Designing a minibinder against type III pantothenate kinase

The target was type III pantothenate kinase from a candidate division WOR-3 bacterium.

Target sequence: MNSLACDIGNSFVKFGFFRNNNLIIVMPVATQDLKENKSYLFFLDKVKRVIISSVVKEVKNYLIKEFKKNKEIEIYNLSDLELDLDISLYEKNKLGEDRIAACYYVYKFYKKNGIVVDLGSGTTISCVKKDGIFLGGLILPGIFTSYYFLNRIKDIMKEDFVFHKEINYLARSPKEGVREGIKFFVFEGLNYLLKCYKKSLGKDFKIFLTGGLSFLFYRHLKGIDYFEPYLTLKGLNLLLNNI

Starting binder, 69 residues: MSEEEIELLKEFNKLVKEFLRRYKVTKEKVKEYKKEIVENAPDDASEIELLINVKSYILFQYYIKTKRR

Modelled complex:
């Protein structure tokens, strides 16, 4: 059974192609470029079912129209599914579908108490109990949004943003200063917050690291129990299997 | 990995090559990005997982360099 999970974020759309519940292909596309970069067409004749998570309504509607061109594809929206994940503690209708899908996978597949750290355009921390209760979390500046903001102010970038293991605290150019400063703020801030979460919630809460840039951050974060860079996509595919 | 999965990945690899050409990413740069990912990833990350993430890193680098307005 071939399926496609679509994680539509403010900065990136991620397409996850699943074959027999195995994630085989991940294709990221910049959200703003989706109509011009039509690499998602690769999947149109290869899948039977599509499940969509979205925080951008216009992009969701565009993709639904594109996938409907193949009448054999069944299209599901996370928003239309009934979940046994209890999100009633969070402000009604305000929990991002990406966070729901990620926490659903922790709840149903891992069956663990989880602290989910998602390194996307913004950074989120989402806490879920193994009995299926979403506890809440934080929304933090992400590397992409911090860099985008500072680049507008400083107009400093024609070069790669490089994730070296070491942080140079005495950077000697504006470009290096922005790069190293963002790295420091994100890494040290997250490490401190994770200590706080472990103290508050207890040692039986496991830390899950996810997000498209998580491979570059793994060694800078302390106490990661599970490295799951595509947790939202896996959560979406798991939901699809339970329909 | 099944033979069907191998054929699918060969088809997808053509898309990846076109992607690299579109964004002017050299083979040397791909190797550089992969090395940085490997240096920062868990020791038990699979080769498949690492290769999947090189594309995400390429897009990240492209968009931070071109998205200024």
């Amino acid at each position: 059974m071939n399926s496609l999970a679509c994680d539509i974020g403010n900065s990136f759309v991620k397409f996850g192609f699943f074959r027999n519940n195995n994630l085989i292909i991940v294709m990221p596309v910049a959200t703003q470029d989706l109509k011009e970069n039509k690499s998602y067409l690769f999947f149109l004749d290869k899948v039977k079912r599509v499940i969509i998570s979205s925080v951008v309504k216009e992009v969701k509607n565009y993709l639904i129209k594109e996938f409907k061109k193949n009448k054999e594809i069944e299209i599901y929206n996370l928003s239309d599914l009934e979940l046994d994940l209890d999100i009633s503690l969070y402000e009604k209708n305000k929990l991002g579908e990406d966070r729901i899908a990620a926490c659903y996978y922790v709840y149903k597949f891992y069956k663990k108490n989880g602290i989910v750290v998602d390194l996307g355009s913004g950074t989120t921390i989402s806490c879920v109990k193994k009995d299926g209760i979403f506890l809440g979390g934080l929304i933090l500046p992400g590397i992409f949004t911090s860099y985008y903001f500072l680049n507008r102010i400083k107009d400093i970038m024609k070069e790669d943003f490089v994730f070296h293991k070491e942080i140079n605290y005495l950077a000697r150019s504006p470009k290096e200063g922005v790069r190293e400063g963002i790295k420091f703020f994100v890494f040290e801030g997250l490490n401190y917050l994770l200590k706080c979460y472990k103290k508050s919630l207890g040692k039986d809460f496991k830390i899950f690291l996810t997000g498209g840039l998580s491979f570059l951050f793994y060694r800078h974060l302390k106490g990661i129990d599970y490295f799951e860079p595509y947790l939202t996509l896996k959560g979406l595919n798991l939901l699809l299997n339970n329909i | 990995m099944s033979e069907e999965e191998i054929e699918l990945l060969k088809e997808f690899n053509k898309l990846v090559k076109e992607f690299l050409r579109r964004y002017k990413v050299t083979k040397e740069k791909v190797k550089e990005y992969k090395k940085e990912i490997v240096e920062n990833a868990p020791d038990d990350a699979s080769e498949i997982e690492l290769l999947i993430n090189v594309k995400s890193y390429i897009l990240f680098q492209y968009y931070i360099k071109t998205k200024r307005r």

Every structure and binding effect described here was a computational prediction, with nothing measured.

The first step made four binder mutations: F12L, Y57L, Q61H and R68E. Phe12 had touched the target's Ile25, Met27 and Phe42, Tyr57 and Gln61 had hydrogen-bonded to its Phe161 backbone, and Arg68 had met its Asn151. The predicted change in binding was a decrease. Glu68 paired with the target's Lys158, but both backbone bonds vanished and Leu12 lost Met27 and Phe42, perhaps outweighing that gain.

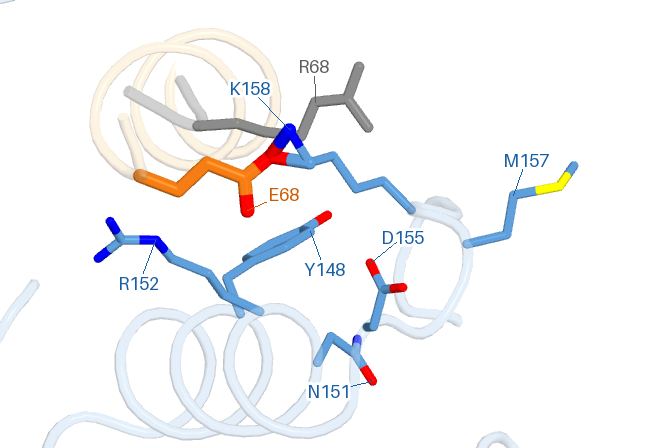
R68E near the target's Asn151, Arg152 and Lys158, with the old side chain gray, the new one orange and target residues blue. Only one of the repeated predictions is pictured each time, with dashes for its possible hydrogen bonds; a bond that most other predictions lack is treated as absent in the text.

Next came K29R and A41V. Lys29 had formed a salt bridge with the target's Asp160, while Ala41 lay against its Phe215. This pair was predicted to leave the interaction essentially alone. Arginine kept the bridge and valine kept the Phe215 contact, so the chemistry changed little.

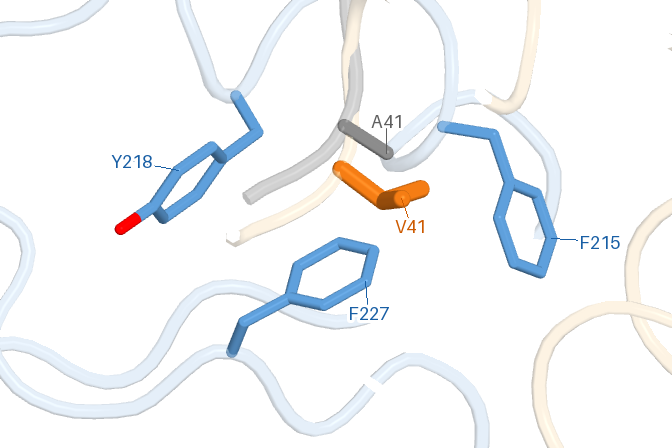
A41V beside the target's Phe215, Tyr218 and Phe227.

E4K and K29E reversed two charges that had paired with the target's Arg19 and Asp160, respectively. The computed result was weaker binding. Both salt bridges disappeared, probably because each new side chain carried the same charge as its former partner.

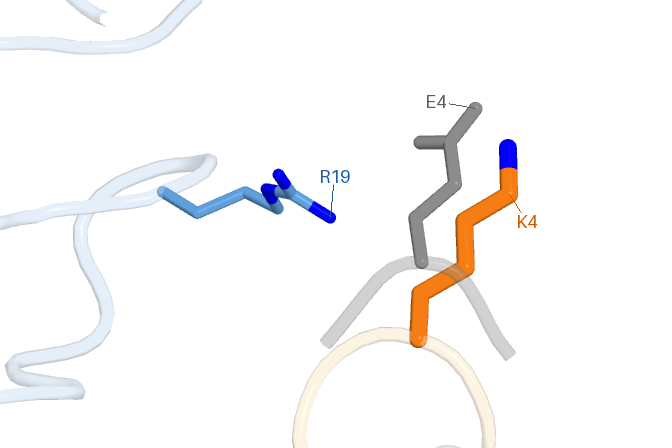
E4K and the target's Arg19.

The following step combined F12W, E36N, N40D and K67L. Phe12 had occupied the target's Ile25 patch, Glu36 and Asn40 had bonded to its Phe163 backbone, and Lys67 had touched its Tyr148. Relative to the working design, the predicted association was far weaker. No reliable bound arrangement emerged, leaving the cause unresolved.

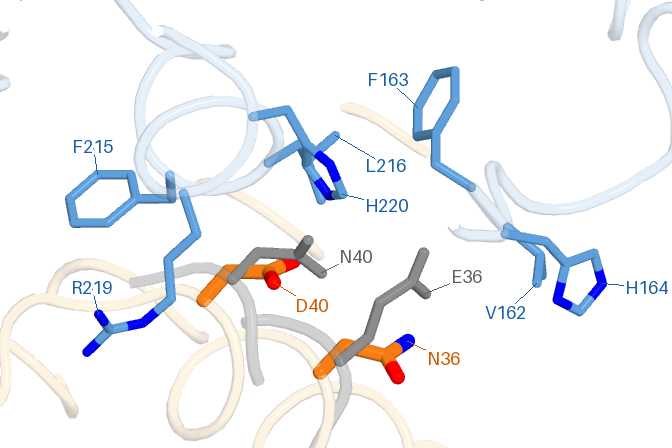
N40D and E36N with the target's Phe163, Leu216 and Arg219.

E36M and Q61L replaced polar residues that had bonded to the target's backbone at Phe163 and Phe161. Predicted binding showed no real change. Those bonds went, while Met36 touched the target's Leu216 and Leu61 its Tyr148. Hydrophobic contact may have compensated.

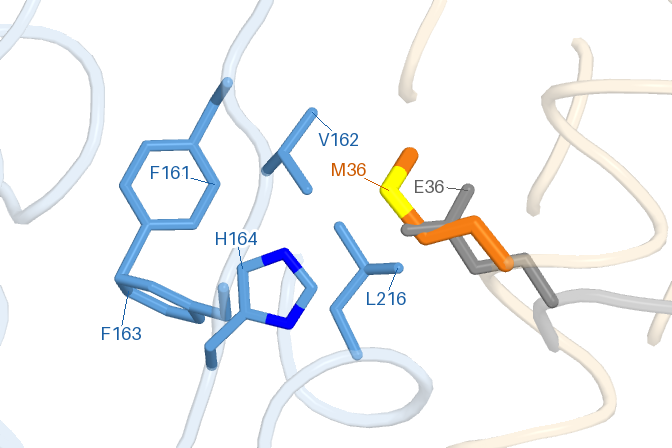
E36M near the target's Val162, Phe163 and Leu216.

A41D and E49F altered two residues resting on the target's Phe215. They were predicted to weaken the interaction greatly, and the complex could not be modelled with confidence. Burying an aspartate against an aromatic ring could be costly, though the added bulk at binder position 49 might also have mattered.

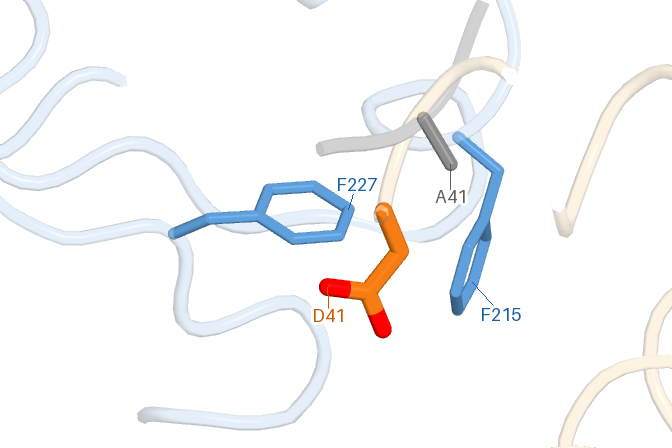
A41D with the target's Phe215 and Phe227.

Then came N40V and P42W. Asn40 had hydrogen-bonded to the target's Phe163, Arg219 and His220, and Pro42 had leaned on its Tyr218 and Phe227. The calculation gave weaker binding. Both replacements reached the target's Phe215, but the binder's Ala41 lost its hold there and position 40 lost its hydrogen bonds. The new side chains may have disturbed the local fit.

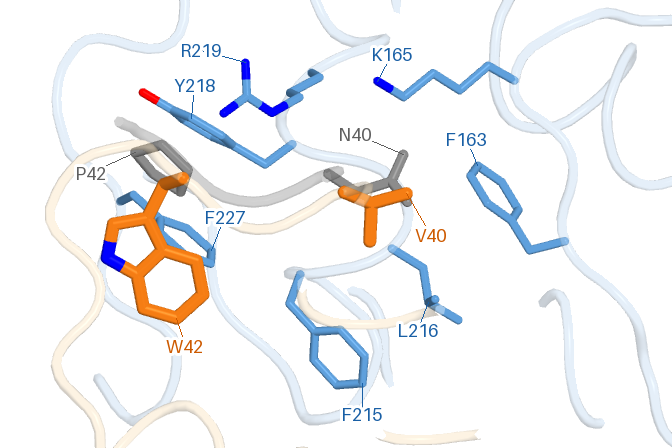
N40V and P42W among the target's Phe163, Phe215, Tyr218 and Phe227.

L8G and F60A shrank two hydrophobic residues. Leu8 had nestled among the target's Phe17, Ile25, Phe42 and Lys46, and Phe60 among its Ile143, Phe144, Phe161, Phe163 and Leu213. The modelled association weakened. Gly8 only grazed Ile25 and Ala60 retained just Phe144, presumably leaving both patches underfilled.

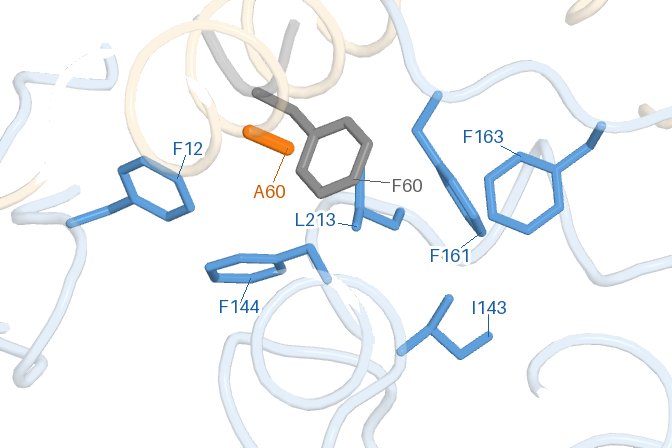
F60A amid the target's Ile143, Phe144, Phe161, Phe163 and Leu213.

Another step brought I37F, P42F, E49R and K65Y. Ile37 and Glu49 had contacted the target's Phe215, Pro42 its Tyr218 and Phe227, and Lys65 had paired with its Asp160. The prediction was a decrease in binding. The binder shifted, and both Tyr33 and the new Tyr65 lacked bonds to the target's Asp160. The larger side chains may not have fitted the original position.

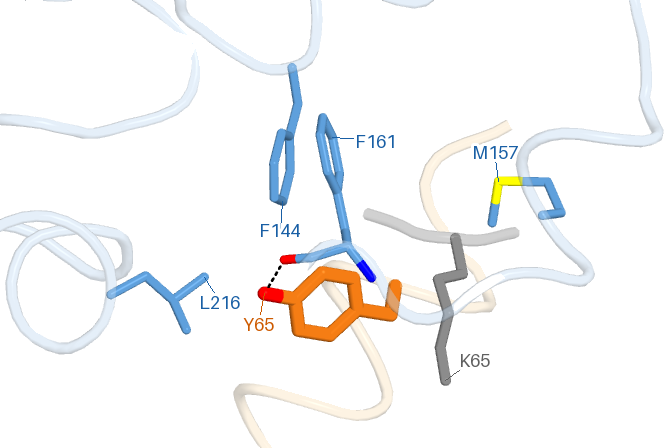
K65Y near the target's Phe144 and Phe161, with the old binder overlaid on the new pose.

K55I and I64V changed the third helix, where Lys55 had touched the target's Pro28, and Ile64 its Phe144, Tyr147 and Phe161. These were predicted to strengthen the interaction, and both entered the working design. Ile55 kept Pro28, while Val64 gave up Phe161. A hydrocarbon side chain may suit proline better than lysine does, but the contacts offered no clear explanation.

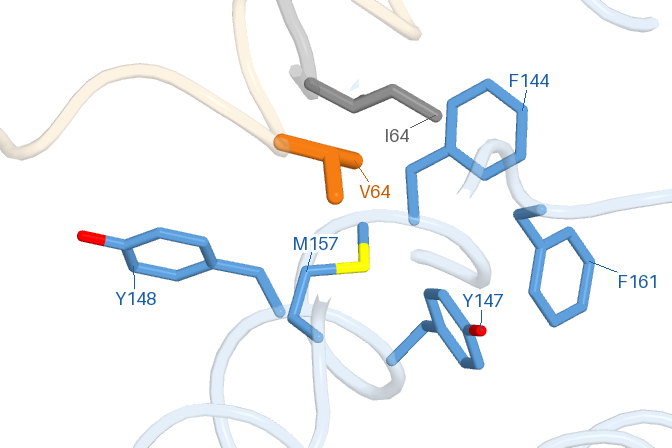
I64V beside the target's Phe144, Tyr147 and Phe161.

K67G and R69Y addressed the tail. Lys67 had only brushed the target's Tyr148, and Arg69 had no consistent partner. Computed binding was essentially unaltered, and neither was kept. Tyr69 reached the target's Ser11, Phe144, Thr145 and Tyr148, but contacts from a presumably flexible end may be worth little.

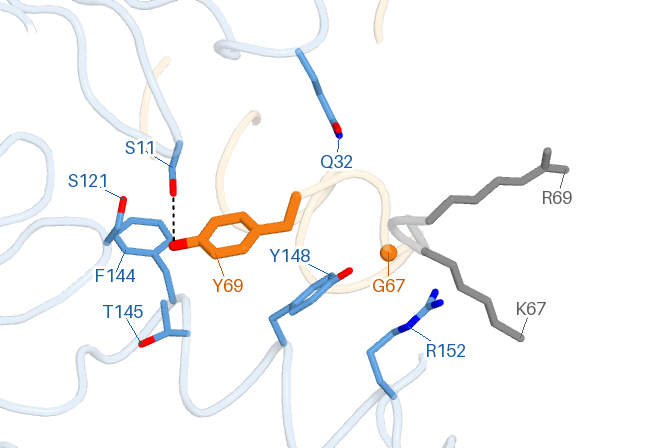
R69Y and K67G near the target's Ser11, Phe144 and Tyr148, with the old binder overlaid on the new pose.

E5G and E36K removed two acids. Glu5 had paired with the target's Arg19, and Glu36 had lain along its Val162, Phe163 and Leu216. Against the working design, the predicted association weakened. Both replacements made only glancing contact. Glycine may also have loosened the first helix.

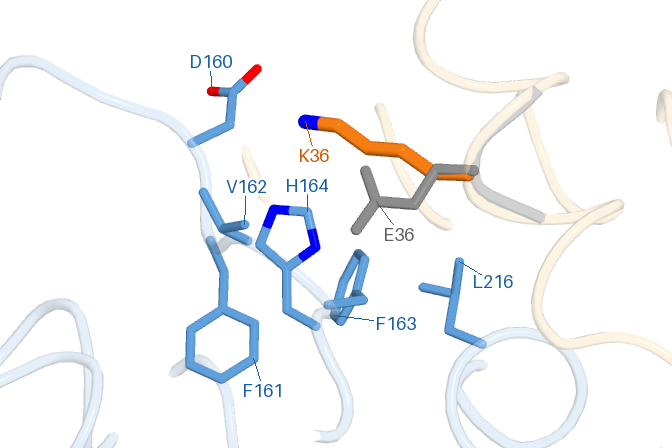
E36K near the target's Val162, Phe163 and Leu216.

E36D and A41P revisited Glu36, bonded to the target's Phe163 backbone, and Ala41, bonded backbone to backbone with its Phe215. The predicted effect was a large decrease in binding, with no dependable placement of the binder. Proline lacks an amide hydrogen and restricts the backbone, which may have disrupted this loop, although the shorter acid could have contributed.

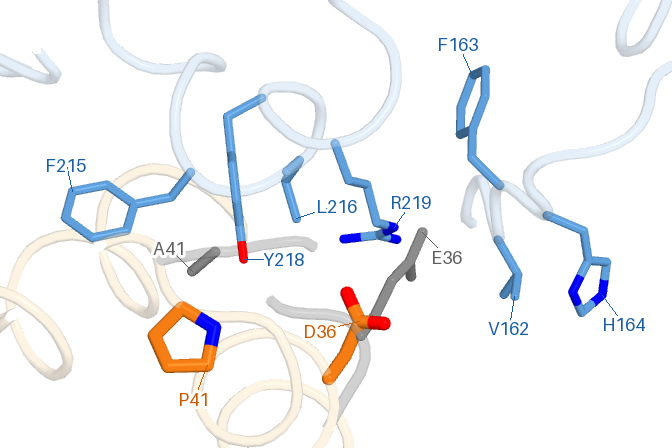
A41P and E36D with the target's Phe163, Phe215 and Arg219.

I37V and A41S followed, at residues touching the target's Leu216 and Phe215, respectively. The pair was predicted to strengthen the interaction and was carried forward. The binder's Val37, Asn40 and Tyr57 now met Phe215, while Ser41 kept a backbone bond to the target's Arg219. Repacking around Phe215 may have outweighed the hydrogen bonds that the binder's Glu36 and Asn40 lost.

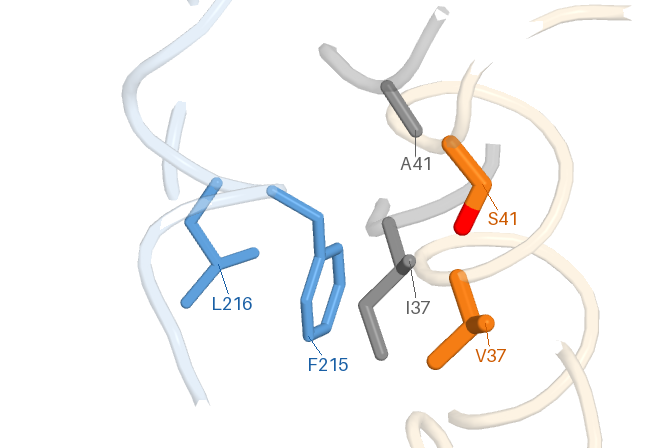
A41S and I37V beside the target's Phe215 and Leu216.

The next step combined E5D, P42K, I55L and K67G. Glu5 now only skimmed the target's Arg19, Pro42 touched its Phe227 and Ile55 its Pro28, and Lys67 paired with its Asp155 but lay near its Lys158. Computed binding was tighter, and all four were kept. Asp5 bridged to Arg19, Lys42 added Tyr218, Leu55 held Pro28, and Gly67 shed both the pairing and the likely repulsion. The credit could not be divided among them.

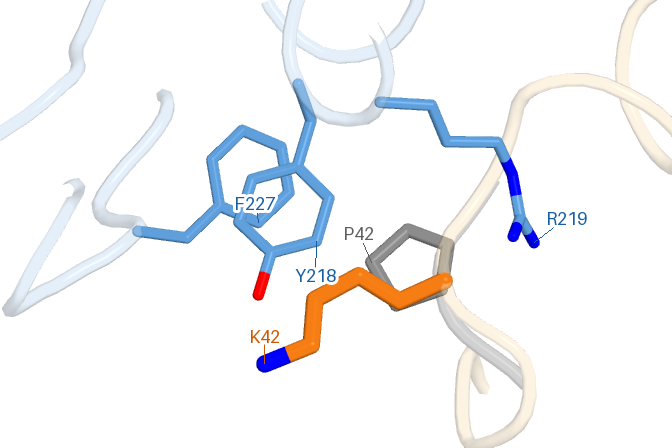
P42K with the target's Tyr218, Arg219 and Phe227.

L9Q and Y57K replaced Leu9, which touched the target's Ile25, and Tyr57, which covered its Phe163, Phe215 and Leu216. The modelled association became far weaker. Gln9 had no stable partner, and Lys57 traded that packing for a bond to the target's Phe161 backbone. Polar side chains were probably poor substitutes on these greasy surfaces.

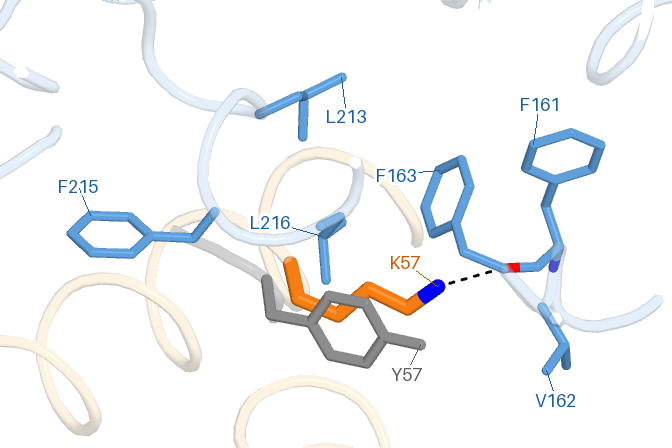
Y57K among the target's Phe161, Phe163, Phe215 and Leu216.

R22G and Y63F were joined by two reversions, S41A and K42P. Arg22 had touched the target's Asn37, Tyr63 had hydrogen-bonded to its Asp33, Ser41 to its Arg219, and Lys42 had met its Tyr218 and Phe227. Predicted binding decreased. The loop kept those partners, but Gly22 lost contact, and Phe63 turned toward the target's Ser11 and Phe12. The missing hydroxyl bond to Asp33 may explain part of the decline.

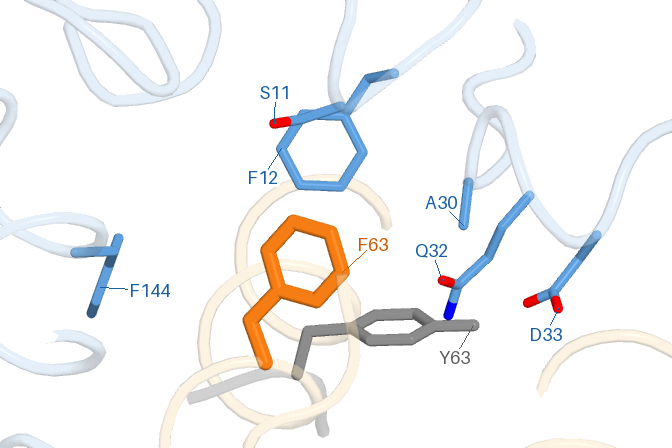
Y63F near the target's Ser11, Phe12, Gln32 and Asp33.

The best design overall differed from the start by E5D, I37V, A41S, P42K, K55L, I64V and K67G. It was predicted to bind far better, through a confidently modelled interface.

Final sequence: MSEEDIELLKEFNKLVKEFLRRYKVTKEKVKEYKKEVVENSKDDASEIELLINVLSYILFQYYVKTGRR

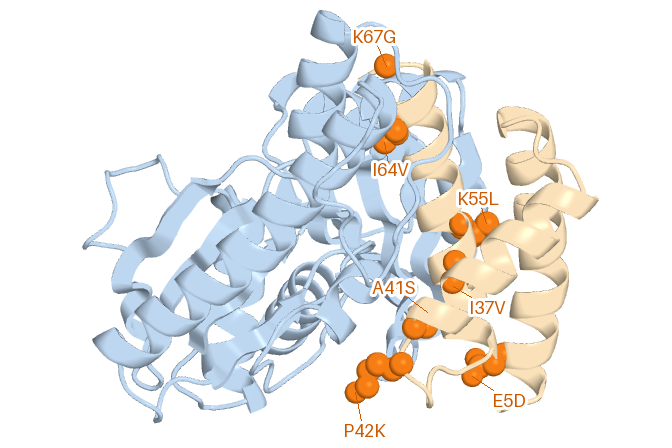
The final complex, with the target pale blue, the binder pale orange and the changed side chains as orange spheres.

Since mutations always came in groups, lessons about single positions remained inferences. The predictions favored hydrophobic coverage of two target regions: binder Leu8, Leu9 and Phe12 around the target's Ile25 and Phe42, and binder Tyr57 and Phe60 over its Phe144, Phe161, Phe163 and Phe215. Alongside these, they favored valine at binder positions 37 and 64, leucine or isoleucine at 55, and a small, uncharged residue at 41.

At the edges, they favored acids at binder positions 4 and 5 facing the target's Arg19, positive charges at 29 and 65 facing its Asp160, and Tyr63 bonding to its Asp33. They disfavored reversing those charges, shrinking the hydrophobic anchors or making them polar, putting aspartate or proline at binder position 41, and placing bulky aromatics at 42.